Mutating a minibinder against a DUF2513 protein

The target is a DUF2513 domain-containing protein from the cyanobacterium Microcystis aeruginosa, and the sequence shown may be one domain of it. The site combines β-strands with neighboring helices and loops, and the binder is a 71-residue miniprotein. Every structure here is computed, as is every judgment that a mutation strengthens, weakens or preserves binding.

Target: MRRNIDLIRLILLDLEKEIEVDLSSYSDNEVNYHKALLIEAGLLDGNVHYPSTHKTDIPDLVIINRITWEGHEFLDKARSDTVWNKAKSLVKEKGLSLSMDIVKISLGEAVKILFHSFV

Starting binder: MKLVATITKKTKDGYIYEVKIYLEENGTYLLASEKFNANGELLSFAEKHLPNATREQAIAKAKEMIEIAMQ

Predicted complex (target, then binder):
Amino acid sequence: MRRNIDLIRLILLDLEKEIEVDLSSYSDNEVNYHKALLIEAGLLDGNVHYPSTHKTDIPDLVIINRITWEGHEFLDKARSDTVWNKAKSLVKEKGLSLSMDIVKISLGEAVKILFHSFV
Amino acid sequence: MKLVATITKKTKDGYIYEVKIYLEENGTYLLASEKFNANGELLSFAEKHLPNATREQAIAKAKEMIEIAMQ
């Protein structure tokens, strides 16, 4: 399944429960695939269950315990549309294989670029 | 959206597993699964949408979700 980093952010915002987030345009497969990526990256704590009938990287059920400390730190930066849009452009500029580490690095860079004139 | 059924299981170690089954206006079932400790604190949750399912299929899936959560 193709990774969608906007869905990563929307899932975290939905789970935080501070604002209403509409995930209805995404399939259960898309949402569960990205929830599994968030668990793998340590941004969510939970368990991923795959079908026993065939090999797949698409979960049939994802059980979520909580957003981790690292997940909250990620969301503290990613909540801002301005920061997030800058981070996405930096991910594109790098031209590397998409990974959560690249997204995290680009998110930190976006904050530094947007607020560098403060110092 | 209308609540159609609730499936509950309490284990001897005090965990409570609950799945609420909702019927959405478009005919899709929404299954909301939650796990609680003996004090009623929420420990975990999961959701599943079942388009084109019957009520019986939604109930069977809810029981399966509880069995998965107990693993």

In the starting model, the binder's fourth strand pairs with a target strand through a backbone hydrogen bond at the target's Ile64, while the binder's helix lies against the target's Leu61 and His49. Each trial mutates the parent, the best design so far, and is compared with it. Mutations always refer to the binder.

The first trial, F45L/K48Q, gives a large loss in predicted affinity. Both positions are on the fourth strand. Leu45 retains phenylalanine's backbone bond and packing with the target's Ile64, but no longer reaches its Leu15. Gln48 still hydrogen-bonds to the backbone of the target's Asp60, though without lysine's positive charge. This trial cannot separate the two effects.

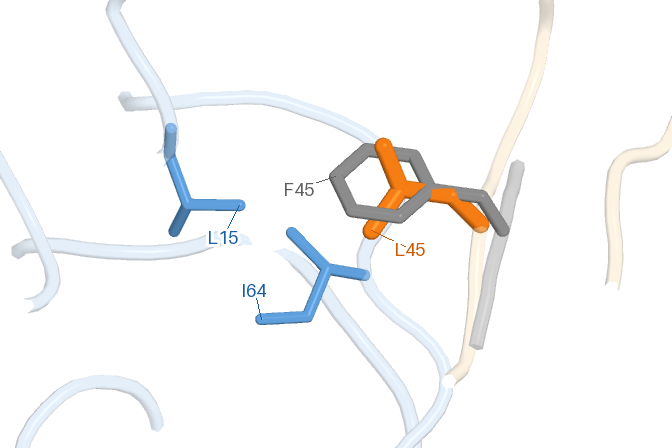
F45L beside the target's Leu15 and Ile64, with the old side chain in gray, the new one in orange and target residues in blue. These views use one predicted model apiece and draw its polar contacts as dashes; the text goes by what most predictions agree on, which may be fewer bonds.

The computed call for K48E is a severe loss. The lysine's bond to the backbone of the target's Asp60 gives way to a model with no reliable placement of the binder. With the target's Asp28 also nearby, a glutamate here probably meets repulsion where lysine met attraction.

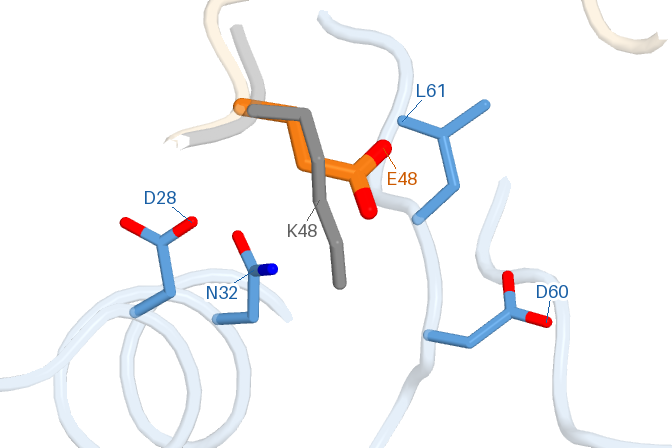
K48E, laid onto the parent's pose, with the target's Asp28, Asn32, Asp60 and Leu61.

For I68R, the predicted verdict is much weaker binding. Ile68, on the binder's helix, rests against the target's His49 and Leu61, whereas the arginine variant finds no convincing pose. A long, charged side chain is likely a poor substitute in this largely nonpolar contact.

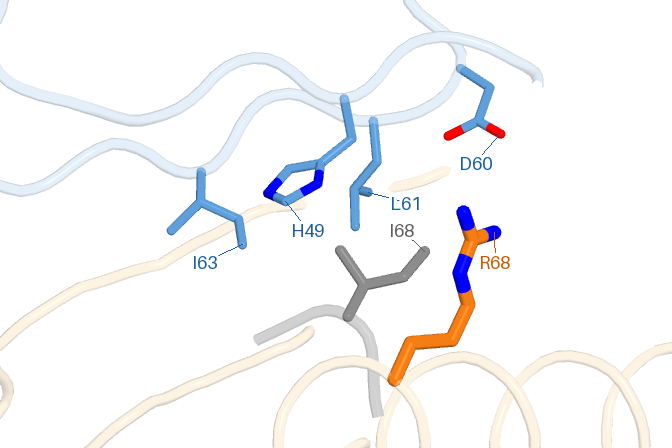
I68R, laid onto the parent's pose, with the target's His49, Asp60, Leu61 and Ile63.

Next to the parent, the E47D variant is predicted to bind better. On the fourth strand, Glu47 only grazes the target's Leu61. The shorter Asp47 sits near the target's Asp28, a pairing of like charges that does not explain the gain. Later models also show a salt bridge from Asp47 to the target's Lys35, which may compensate. E47D is carried forward.

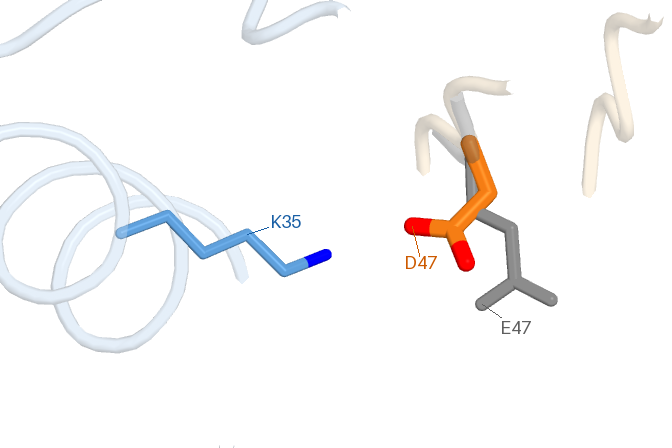
E47D with the target's Lys35.

Adding F45I should make binding no different. Isoleucine gives up the ring's packing against the target's Leu15 and Ile64 but keeps the backbone bond to Ile64. That suggests the strand pairing matters more here than the aromatic side chain. The parent keeps Phe45.

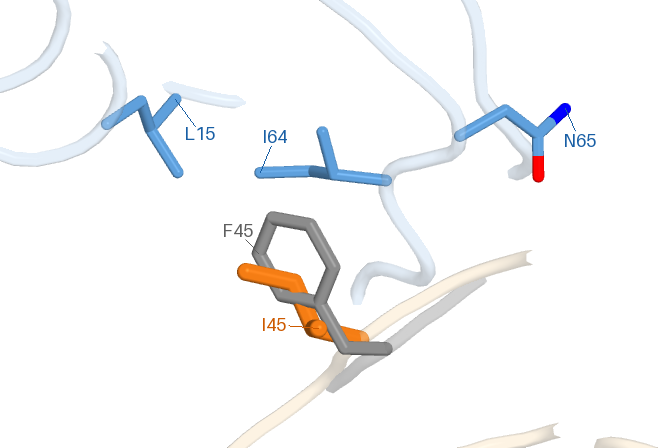
F45I with the target's Leu15, Ile64 and Asn65.

Bearing F45P, the binder is expected to bind far less strongly. Neither the packing nor the backbone bond of Phe45 can be followed into the variant, whose pose is uncertain. Proline has no amide hydrogen to donate and fits poorly in a β-strand, so it probably disrupts the pairing with the target's Ile64.

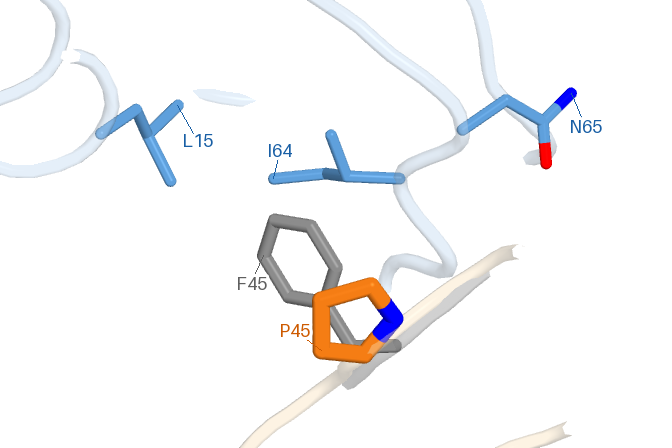
F45P, laid onto the parent's pose, with the target's Leu15, Ile64 and Asn65.

With S44K/K48M, predicted affinity falls sharply. In the parent, Ser44 lies against the target's Asn65, and Lys48 bonds to the Asp60 backbone and forms a salt bridge with the target's Asp28. The variant has no dependable pose. Methionine's side chain can make neither of those interactions, and lysine may crowd position 44, so either mutation could be responsible.

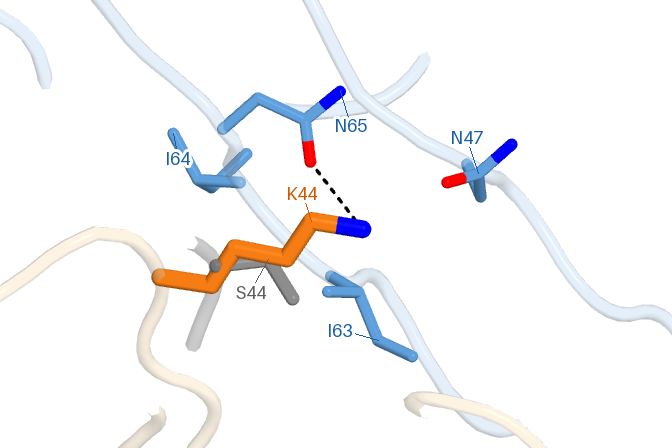
S44K with the target's Asn47, Ile63, Ile64 and Asn65.

The computed call for H49R is a gain. On the fourth strand, arginine keeps the backbone bond and packing that the binder's histidine makes with the target's Asp28, but drops a second hydrogen bond. Meanwhile, the binder's Lys48 gains packing against Asp28 and a salt bridge with the target's Asp60. Extra positive charge plausibly suits this acidic patch, and part of the benefit may come through the neighboring lysine. H49R joins the parent.

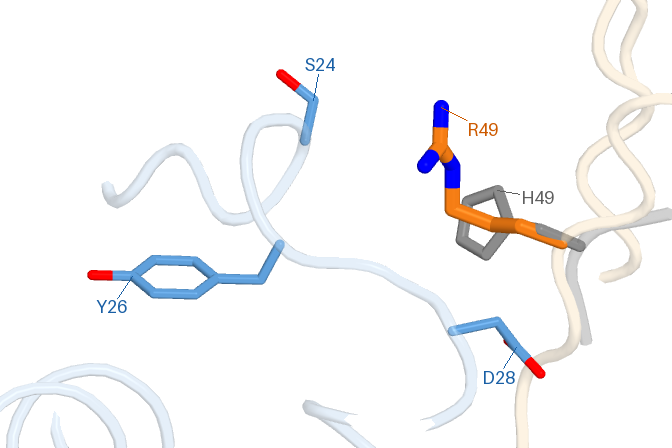
H49R with the target's Ser24, Tyr26 and Asp28.

For F45M, the predicted verdict is neutral. Like isoleucine, methionine preserves the backbone bond to the target's Ile64 while losing the ring's packing. Elsewhere, the binder's Arg49 picks up the target's Ser24, and Lys48 loses its salt bridge to Asp60, so that bridge seems dispensable. The parent is unchanged.

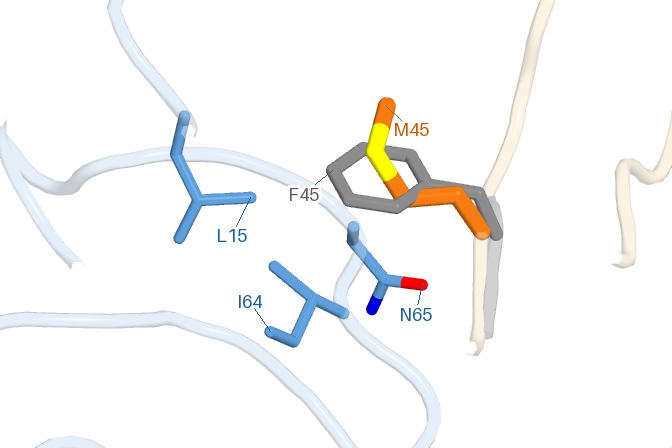
F45M with the target's Leu15, Ile64 and Asn65.

Compared with the parent, D47L/R49S is modelled as binding far worse. Asp47 had paired with the target's Lys35 and Arg49 with its Asp28. The binder now adopts a different pose, with Leu47 against the target's Phe115 and Ser49 against its Arg79. Removing both charges may leave too little to hold the original placement, and the new contacts evidently do not compensate.

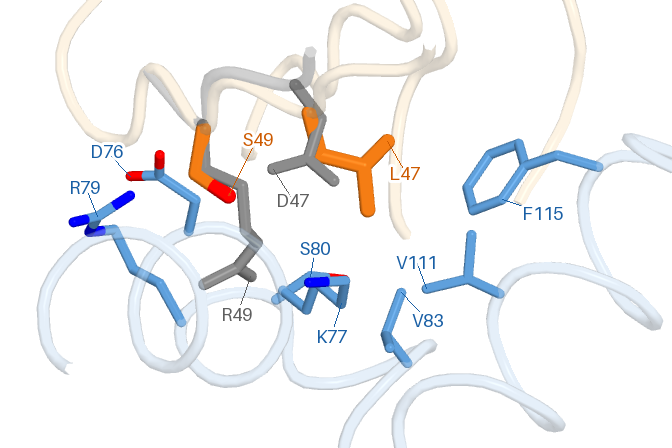
D47L/R49S, with the parent laid onto the variant's pose, near target residues including Arg79 and Phe115.

Introducing F45L/A46L should make binding much weaker. In the parent, Phe45 contacts the target's Leu15 and Ile64, and Ala46 tucks against its Leu61 and Ile63. The variant cannot be placed with confidence. Since position 45 accepts isoleucine and methionine, crowding at 46 is a reasonable suspect, but neither leucine is tried alone.

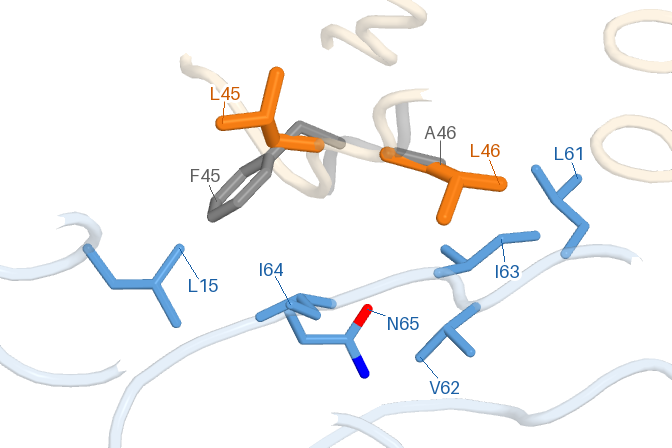
F45L/A46L, laid onto the parent's pose, with the target's Leu15 and Leu61 through Asn65.

Carrying R49H/A69E, the binder is expected to bind less strongly. The restored histidine regains its extra hydrogen bond to the target's Asp28, while Lys48 stops packing there. On the helix, Glu69 presses against the target's Ile63, which alanine hardly reached. Undoing the earlier arginine gain could account for the loss, though a charge against a nonpolar side chain may add to it.

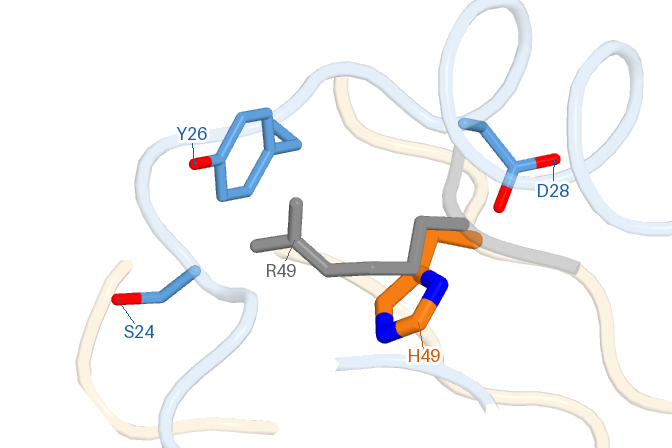
R49H with the target's Ser24, Tyr26 and Asp28.

D47K/R49T lowers predicted affinity. Lys47 loses aspartate's salt bridge to the target's Lys35 and only brushes its Asp28, Asn32 and Leu61. Thr49 keeps arginine's contacts with Asp28 and adds a hydrogen bond, but Lys48 loses both its packing and its salt bridge there. Either mutation may have disturbed this network of charges.

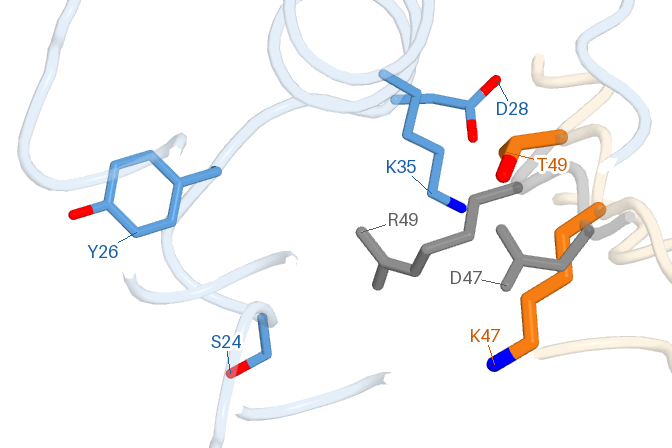
D47K/R49T with the target's Ser24, Tyr26, Asp28 and Lys35.

The computed call for E24K/F45I is an improvement. On the binder's second strand, Glu24 has no consistent target contact, and Lys24 just reaches the target's Ser24. Ile45 again trades away the ring's packing while keeping the backbone bond, and Arg49 gains a hydrogen bond to the backbone of the target's Tyr26. F45I was neutral in an earlier parent, which hints that the charge reversal helps near this acidic site, but E24K is never tested alone. Both mutations are carried forward.

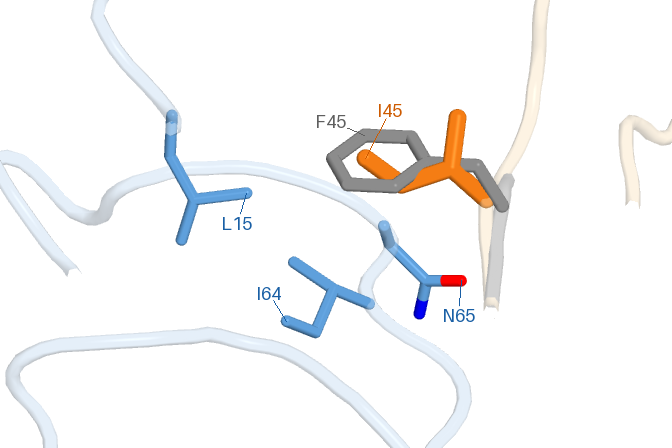
F45I with the target's Leu15, Ile64 and Asn65.

For S44V, the predicted verdict is a large loss. Serine contacts only the target's Asn65, whereas valine also packs against its Ile63 and Ile64. More contact is therefore no guarantee of improvement, and the contacts do not explain this result. The position may simply need a small polar side chain.

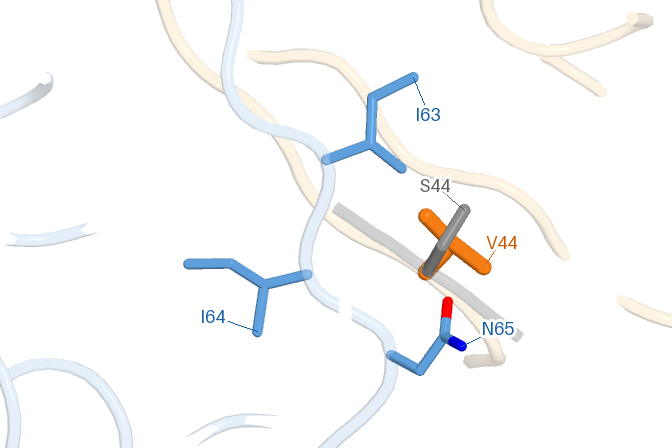
S44V with the target's Ile63, Ile64 and Asn65.

Beside the parent, I45V/A69G is predicted to bind about equally well. Val45 maintains the backbone bond to the target's Ile64, and Gly69, like alanine, has only marginal contact with its Ile63. Trimming these side chains appears to remove little that the interface uses. The parent stays as it is.

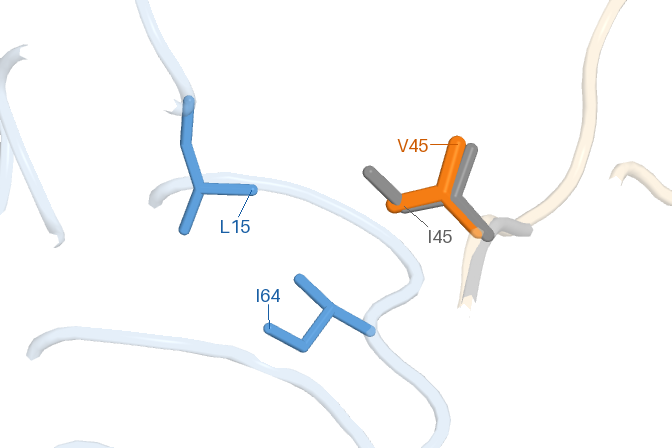
I45V with the target's Leu15 and Ile64.

Adding M65R should weaken binding greatly. Met65 extends from the binder's helix onto the target's Leu61, and with arginine there no trustworthy pose emerges. As at position 68, the likely cost is putting a charge into the nonpolar cover over Leu61.

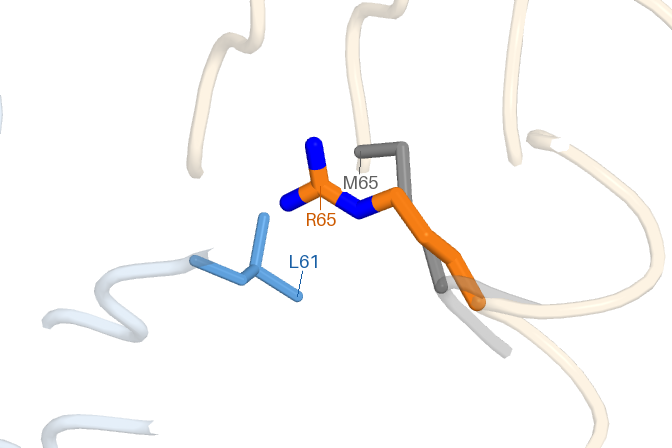
M65R, laid onto the parent's pose, with the target's Leu61.

Bearing Q71M, the binder is expected to bind with about the same strength. Glutamine and methionine at the binder's C-terminus both skim the target's His49, probably too lightly for their chemistry to matter. The mutation is not kept.

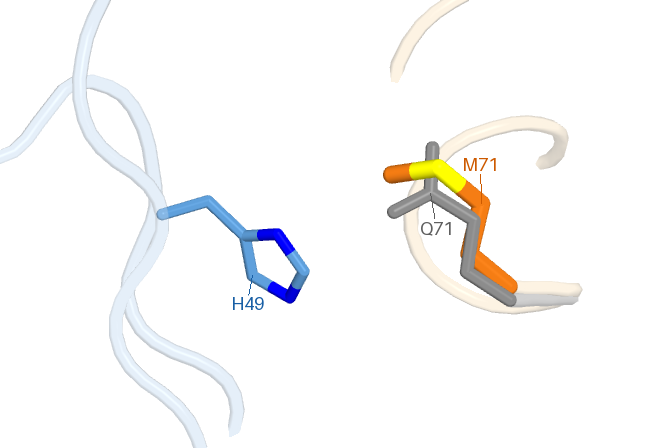
Q71M with the target's His49.

The best design overall carries E24K/F45I/E47D/H49R and is predicted to bind far better than the starting binder. In its confidently modelled interface, Arg49 forms a salt bridge with the target's Asp28 and hydrogen-bonds to the backbones of Tyr26 and Ser27. The binder's Lys48 bridges the target's Asp28 and Asp60, and its Lys61 also pairs with Asp60.

Final binder: MKLVATITKKTKDGYIYEVKIYLKENGTYLLASEKFNANGELLSIADKRLPNATREQAIAKAKEMIEIAMQ

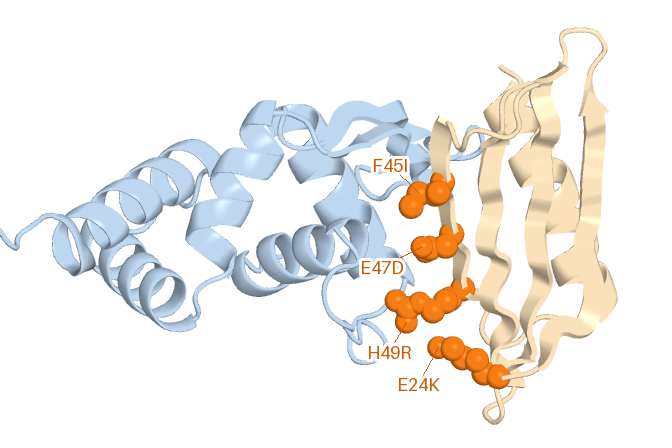
The final complex, with the target in pale blue, the binder in pale orange and side chains that differ from the start as orange spheres.

Against this target, the predictions favor a binder that pairs a strand with the target's Ile64, offers positive charge to its Asp28 and Asp60, and covers its Leu61 with nonpolar side chains. At binder position 45 the backbone seems to do the work: phenylalanine, isoleucine, methionine and valine all serve, while proline should be avoided. The favored charged run is Asp47 facing the target's Lys35, followed by Lys48 and Arg49, and every variant that replaces Lys48 fares far worse. Met65 and Ile68 are best kept hydrophobic, since arginine is heavily penalized at both. Small residues look safest at Ser44 and Ala46, although the evidence for 46 comes only from a double mutant. Lysine at 24 may help, while position 71 appears tolerant.